The target is an ACT domain-containing protein from Desulfobacteraceae. Its binding site poses a mixed chemical problem: a nonpolar patch on the strands lies close to a helix with an exposed positive charge and to loops rich in negative charge. A binder has to bury nonpolar side chains against the first while answering the charges around it.

Target sequence: MEYIRIIAKDRKGLLTEVSELVGRHDINIDAINALSEKGYAQIKLATADNDRALSVLNEAGFKGVPDDNILVGIKDTPGELGRISRQLSENDIDIRAITMIEQNQGINIVAIVTDRDAKAKEILDDILVK

Starting binder, a minibinder of 84 residues: MKEIANVKAKFNPNMKGLVFEISDSSLDFPDGKIFVVVDPPKKGEKNVEVIFNASVRKKFSEETQEKIRKAINEAYKEYLKEKQ

In the starting model, the binder's Met15 packs on the target's Ile98, Thr99 and Met100, and Val37 packs on Leu81 and Ser85. Asp39 and Glu49 form salt bridges with the target's Arg86, beside which Ile51 also packs. At the start of the binder's first helix, Ala54, Ser55, Arg57 and Lys58 meet the target's Ser89, Asp92 and Asp94. All structures and outcomes here are computed: they reflect predicted interface quality, and no experiment stands behind them.

## Variant 1: Met15Phe and Ala54Ser

The paired Met15Phe and Ala54Ser change seems, by prediction, to hurt badly, so the starting design remains the best design so far. Met15 sits in a loop over the target's strand residues Ile98, Thr99 and Met100. Ala54 opens the first helix, packing on Asp92 and giving a backbone hydrogen bond to Asp94. With both substitutions, the model no longer places either residue reliably. The contacts therefore offer no explanation, and the pair cannot show which substitution matters.

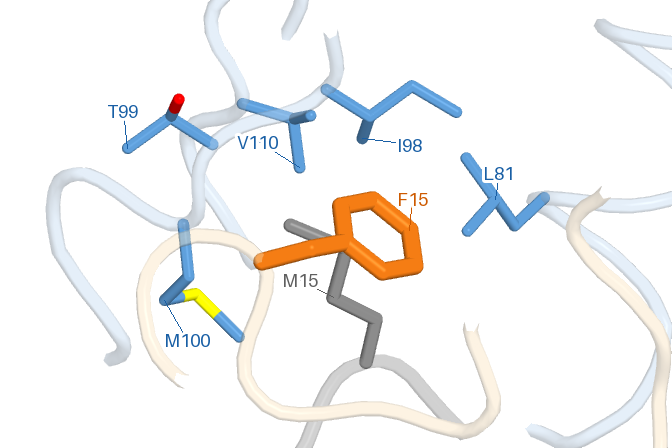
Close-up of Met15Phe laid onto the earlier design's pose, with the old side chain gray, the new one orange and the target's Leu81, Ile98, Thr99, Met100 and Val110 blue. In every panel, a dashed line is a polar contact in that particular model; only those that persist from model to model count as bonds in the text.

## Variant 2: Asn14Glu

Under Asn14Glu, the interface with the target is predicted to become much stronger, and the substitution is carried forward. Residue 14 lies in the loop beside Met15. Asn14 only grazes the target's Met100, and Glu14 does little more, brushing Met100 and Gln103. Elsewhere, Lys16 gains a salt bridge with the target's Asp76, while Glu49 loses its own with Arg86. The new charge pairing may contribute, but these contacts do not fully account for so large a predicted gain.

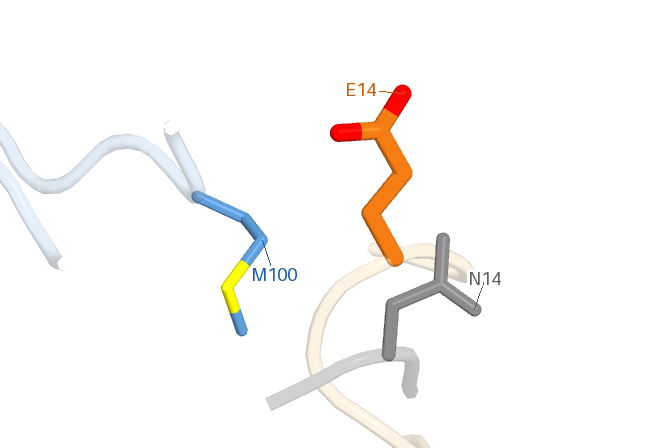
Close-up of Asn14Glu beside the target's Met100.

## Variant 3: Asn53Gly

The binder bearing Asn53Gly is predicted to perform about like the best design so far, and it is not carried forward. Asn53, in the loop before the first helix, packs on the target's Asp94, and its side chain hydrogen bonds to the backbone of Ile95. Gly53 keeps only slight contact with Ser89 and Asp94. Meanwhile, the binder's Phe35 now packs on Arg96 and Ala97. The Asn53 side chain may therefore be dispensable, perhaps because contacts elsewhere compensate.

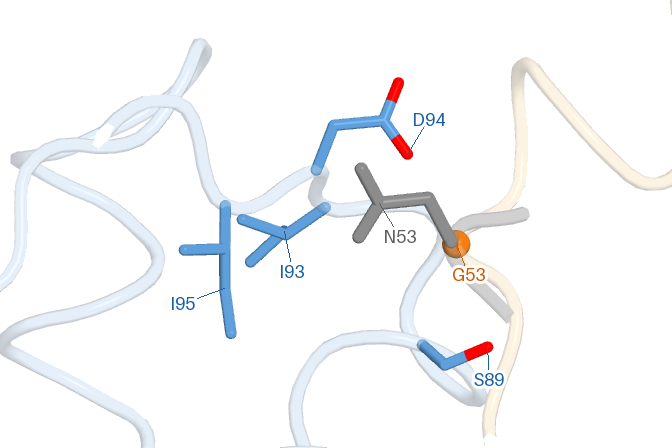
Close-up of Asn53Gly with the target's Ser89, Ile93, Asp94 and Ile95.

## Variant 4: Asp39Phe

The Asp39Phe change seems, by prediction, to hurt badly, and the best design so far stands. Asp39 is a loop residue whose negative charge forms a salt bridge with the target's Arg86. Phe39 has no reliably modelled placement. A likely reason is that an uncharged aromatic ring cannot replace the charge that pairs with Arg86.

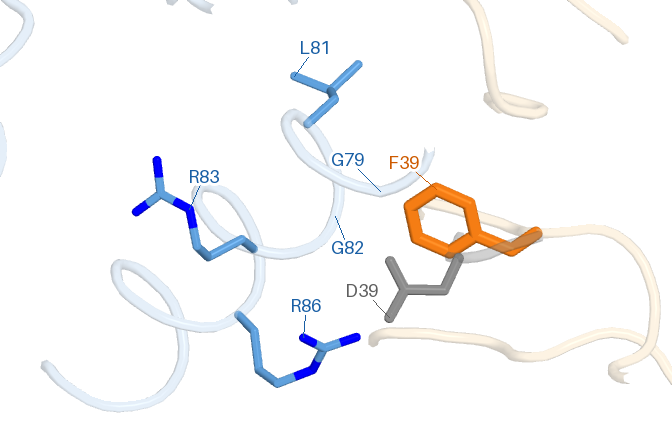
Close-up of Asp39Phe with the target's Gly79, Leu81, Gly82, Arg83 and Arg86.

## Variant 5: Met15Phe

Under Met15Phe, now alone and alongside Glu14, the interface is predicted to become stronger, and the substitution is carried forward. Met15 packs on the target's Ile98 and Met100. Phe15 covers more of the patch, reaching Leu81, Ile98, Thr99, Met100 and Val110. Glu14 also settles against Met100, and Phe35 against Arg96 and Ala97. The larger, aromatic side chain probably suits this broad nonpolar surface. The poor prediction for the earlier pair thus cannot simply be blamed on Phe15, although the residue at position 14 also differs.

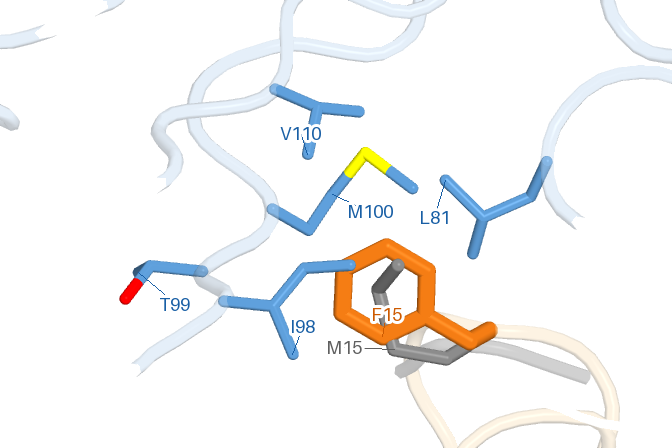
Close-up of Met15Phe with the target's Leu81, Ile98, Thr99, Met100 and Val110.

## Variant 6: Phe52Ala

The binder bearing Phe52Ala is predicted to fall far short of the best design so far, which is kept. Phe52 lies in the loop leading to the first helix, and its backbone hydrogen bonds to the target's Ser89. Ala52 retains that bond, but neighboring Asn53 no longer packs on Asp94. Since Phe52 has no listed side-chain contact with the target, its bulk may instead help to support the binder's own loop.

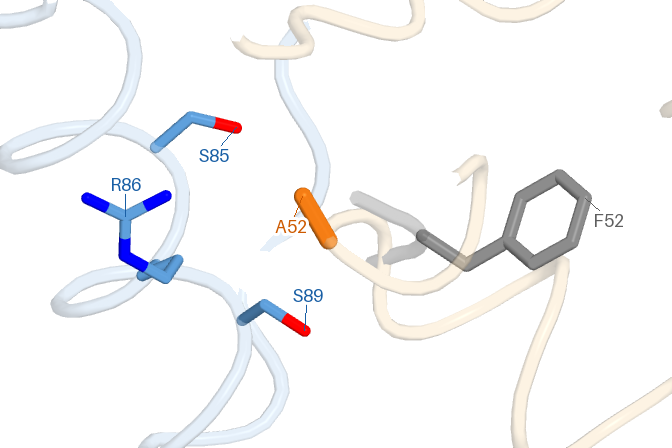
Close-up of Phe52Ala, with the old binder laid onto the new pose and the target's Ser85, Arg86 and Ser89 shown.

## Variant 7: Asn53Asp

The Asn53Asp change seems, by prediction, to hurt badly, and it is not carried forward. Asp53 keeps the contacts of Asn53: packing on the target's Asp94 and a side-chain hydrogen bond to the backbone of Ile95. What changes is charge, as a negative side chain now sits close to the negative Asp94. Repulsion between the two is the likely reason.

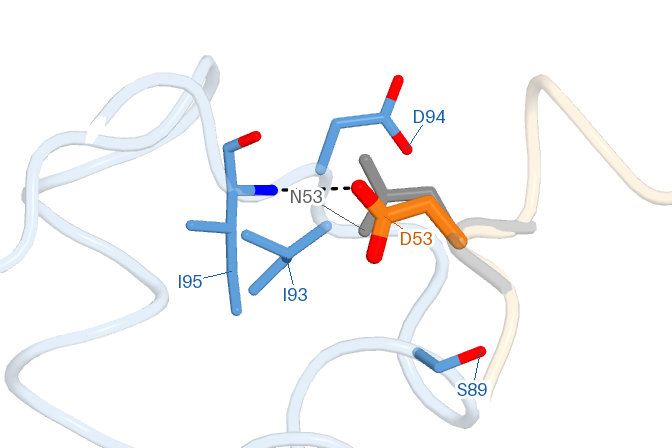
Close-up of Asn53Asp with the target's Ser89, Ile93, Asp94 and Ile95.

## Variant 8: Pro40Asp

Under Pro40Asp, the interface is predicted to become much weaker, so the best design so far is unchanged. Pro40 is a loop residue that packs on the target's Pro78. Asp40 still does so, and its side chain adds a hydrogen bond to the backbone of Gly79. Nearby, Ser55 gains a backbone hydrogen bond to Asp92. However, Ile51 loses its packing on Gly82 and Ser85, and Phe52 its backbone hydrogen bond to Ser89. The new polar contacts probably do not repay those losses.

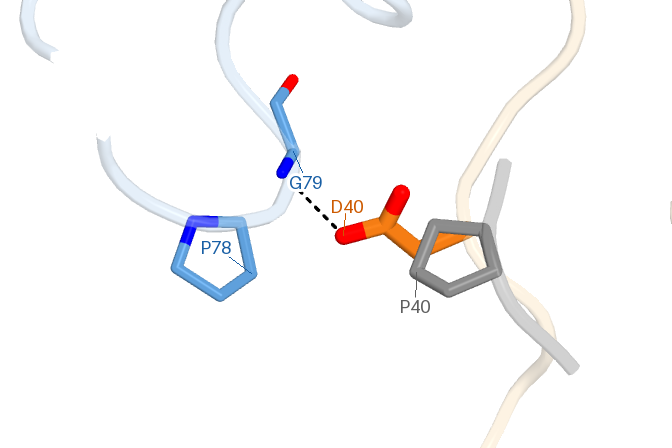
Close-up of Pro40Asp with the target's Pro78 and Gly79.

## Variant 9: Arg57Pro

The binder bearing Arg57Pro is predicted to do far worse than the best design so far, and the substitution is dropped. Arg57, in the first helix, makes a side-chain hydrogen bond to the target's Ser89. Pro57 has no steady contact with the target. The likely problem is that its nonpolar side chain cannot form the hydrogen bond that Arg57 supplies.

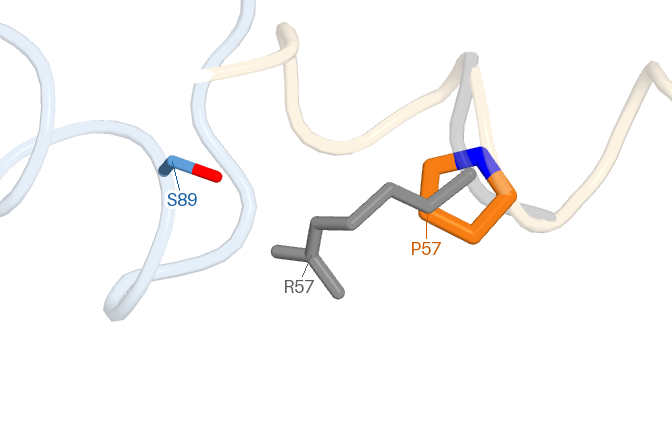
Close-up of Arg57Pro beside the target's Ser89.

## Variant 10: Ala54Met

The Ala54Met change seems, by prediction, to hurt badly, and Ala54 stays. Ala54 packs on the target's Asp92, and its backbone hydrogen bonds to Ser89. Met54 only skims both residues. Asn53 gains packing on Ser89 and Ser55 a backbone hydrogen bond to Asp92, but Arg57 loses its hydrogen bond to Ser89 and Lys58 its salt bridge with Asp92. The longer side chain is probably too large for this close approach.

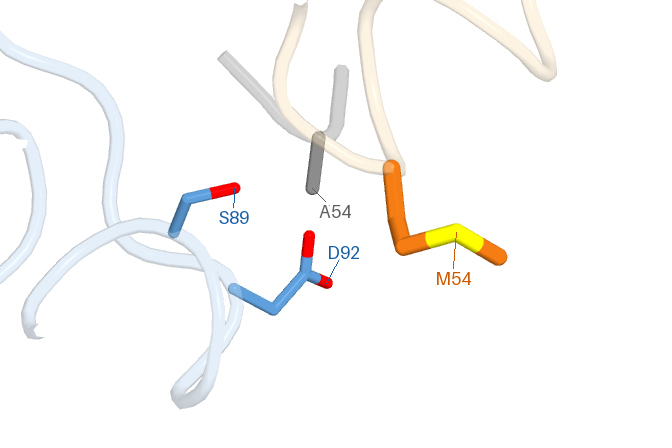
Close-up of Ala54Met with the target's Ser89 and Asp92.

## Variant 11: Phe52Lys

Under Phe52Lys, the interface is predicted to become much weaker, and Phe52 is retained. As with Ala52, the backbone hydrogen bond to the target's Ser89 survives while Asn53 loses its packing on Asp94. Lys52 is long but charged, so size alone does not seem to be enough. The position probably needs a large nonpolar side chain, although the target contacts do not show why directly.

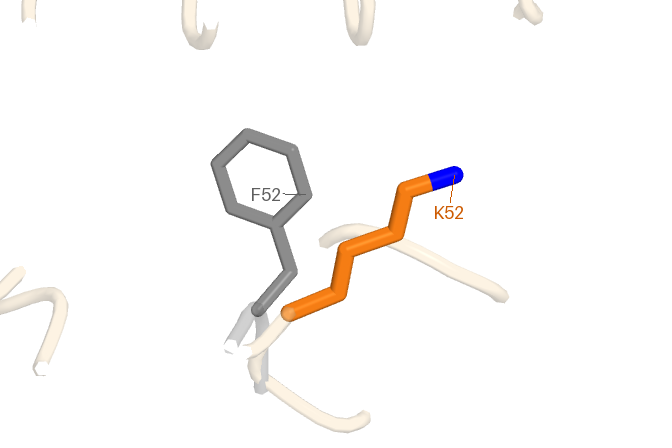
Close-up of Phe52Lys, where no target residue is close enough to be drawn.

## Variant 12: Ser55Asp

The binder bearing Ser55Asp is predicted to fall far below the best design so far, and it is set aside. Ser55, near the start of the first helix, hydrogen bonds to the target's Asp94 through both its backbone and its side chain. Asp55 packs on Asp94 but loses both bonds. It also brings a second negative charge close to the first, and that repulsion is the likely cause.

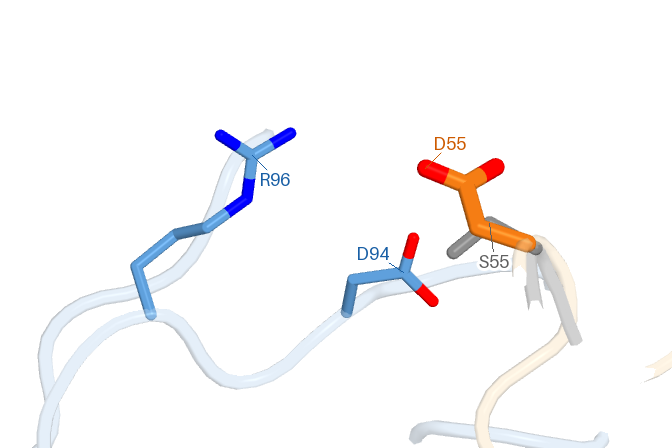
Close-up of Ser55Asp with the target's Asp94 and Arg96.

## Variant 13: Ile51His and Ala54Met

The paired Ile51His and Ala54Met change seems, by prediction, to hurt badly, and neither substitution is carried forward. Ile51 is a loop residue packed on the target's Gly82, Ser85 and Arg86, whereas His51 finds no steady contact. Met54 again only skims Ser89 and Asp92. Asn53 shifts its packing from Asp94 to Ser89, and the hydrogen bonds from Phe52 and Arg57 to Ser89 disappear. Ala54Met alone is already predicted to be very harmful, so the separate effect of His51 remains unknown.

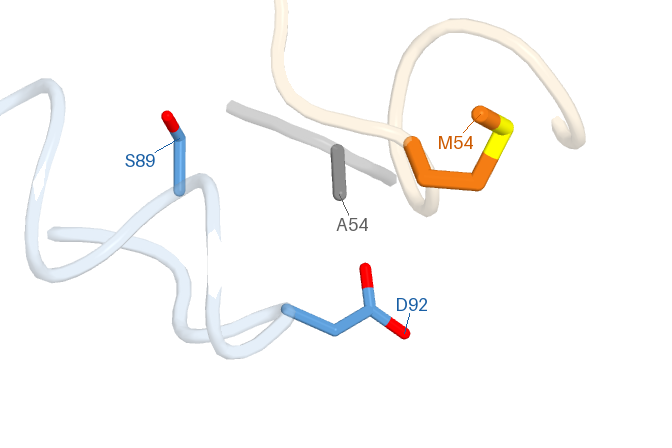
Close-up of Ala54Met, from the variant that also carries Ile51His, with the target's Ser89 and Asp92.

## Variant 14: Ala54Ile

Under Ala54Ile, the interface is predicted to become weaker, and Ala54 is kept. Ile54 preserves the backbone hydrogen bond to the target's Ser89 and packs on Ser89, Glu90 and Asp92, touching more than Ala54 does. Yet Arg57 loses its hydrogen bond to Ser89, and Lys58 its salt bridge with Asp92. The added bulk probably costs more in these polar contacts than it gains in packing.

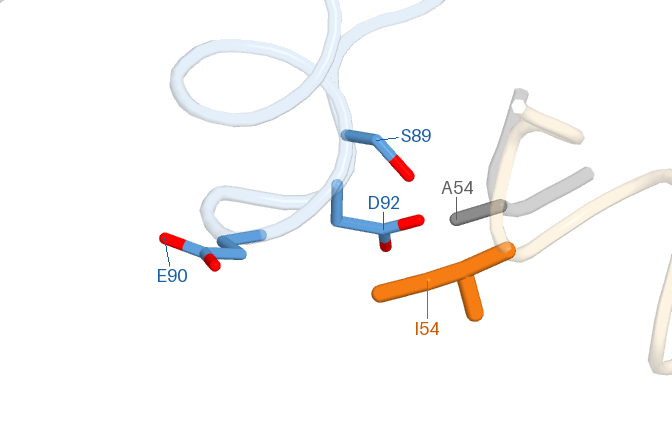
Close-up of Ala54Ile with the target's Ser89, Glu90 and Asp92.

## Variant 15: Glu14Phe

The binder bearing Glu14Phe is predicted to do far worse than the best design so far, which keeps Glu14. Both residues pack on the target's Met100, so the listed contacts do not explain the difference. The loss of negative charge is one plausible reason, in line with the predicted gain when Glu replaced the neutral Asn14.

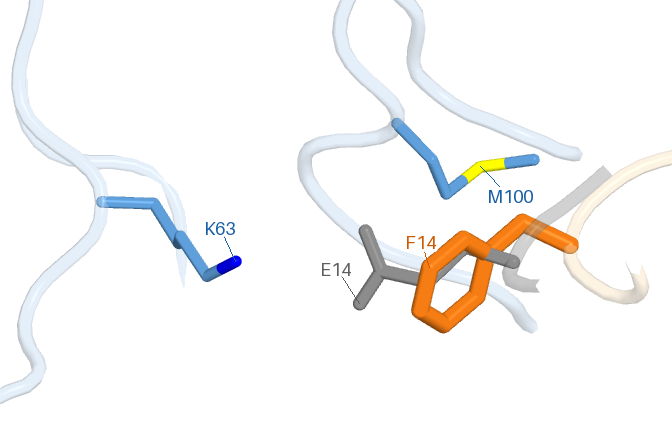
Close-up of Glu14Phe with the target's Lys63 and Met100.

## Variant 16: Phe35Ile and Asn53Pro

The paired Phe35Ile and Asn53Pro change seems, by prediction, to help, and both substitutions are carried forward. Phe35, on a binder strand, packs on the target's Arg96, Ala97 and Ile98, while the smaller Ile35 packs on Ile95. Pro53 gives up Asn53's contacts and only brushes Ser89 and Asp94. Glu14 gains a side-chain hydrogen bond to the backbone of Met100, which may contribute. The gain cannot be assigned to either substitution alone.

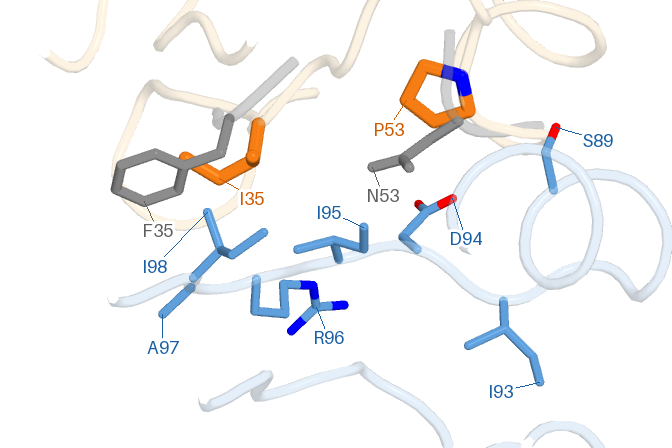
Close-up of Phe35Ile and Asn53Pro with the target's Ser89, Ile93, Asp94, Ile95, Arg96, Ala97 and Ile98.

## Variant 17: Ile51Val

Under Ile51Val, the interface is predicted to become weaker, and Ile51 remains. Ile51 packs on the target's Gly82, Ser85 and Arg86, but Val51 touches only Arg86. Both side chains are nonpolar, so the shorter reach of Val is the likely reason.

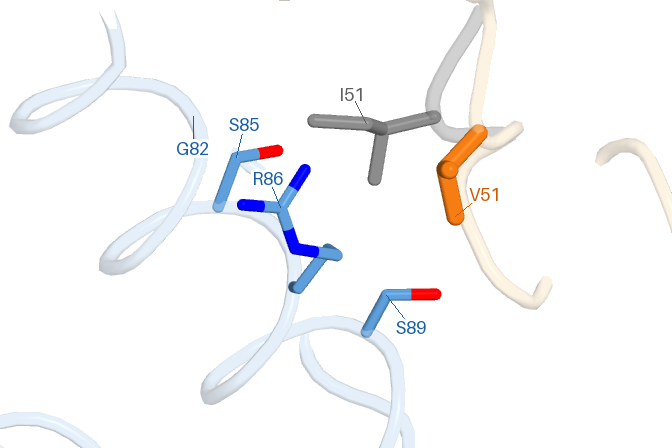
Close-up of Ile51Val with the target's Gly82, Ser85, Arg86 and Ser89.

## Variant 18: Pro53Asn and Ser55His

The binder bearing Pro53Asn and Ser55His is predicted to do worse than the best design so far, and neither substitution is kept. Asn53 packs on the target's Asp94 again, and Ala54 gains a backbone hydrogen bond to it. His55 bonds to Asp94 through its backbone, replacing the side-chain hydrogen bond of Ser55. Losing that side-chain bond may matter, but the two substitutions are not separated.

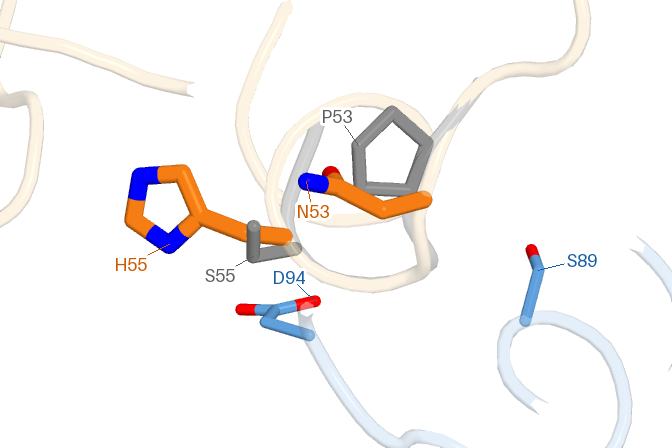
Close-up of Pro53Asn and Ser55His with the target's Ser89 and Asp94.

## The best design overall

The best design overall is the one reached with Phe35Ile and Asn53Pro, which also carries Asn14Glu and Met15Phe. Its interface is predicted to be far stronger than that of the starting design.

Final sequence: MKEIANVKAKFNPEFKGLVFEISDSSLDFPDGKIIVVVDPPKKGEKNVEVIFPASVRKKFSEETQEKIRKAINEAYKEYLKEKQ

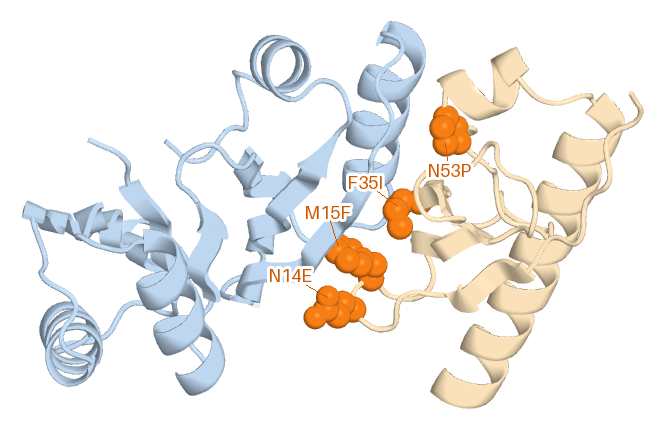
The whole final complex, with the target pale blue, the binder pale orange and the side chains that differ from the start shown as orange spheres.

## What this target wants from a binder

The predictions favor a broad nonpolar side chain over the target's strand patch: Phe15 does well beside Glu14, though its pairing with Ser54 in the starting design does not. At position 14, they favor negative Glu over neutral Asn or Phe. Ile51 should keep its full reach across Gly82, Ser85 and Arg86, and Asp39 its charge facing Arg86. Pro40 is favored over Asp against Pro78, and Phe52 over Ala or Lys, probably as support for the loop.

Where the first helix begins, the binder needs small or polar residues. Ala54 is favored over the bulkier Met and Ile, and Arg57 over Pro for its hydrogen bonding to Ser89. Ser55 suits Asp94, while His55 is tested only in a pair. Added negative charge near Asp94 is best avoided, as both Asp53 and Asp55 suggest. Position 53 otherwise appears tolerant: Gly is predicted to match Asn, and Pro is favored only in company with Ile35, so the merit of each remains open. Lys16 and Lys58, which pair with Asp76 and Asp92 in the final model, look worth keeping, although neither is tested directly.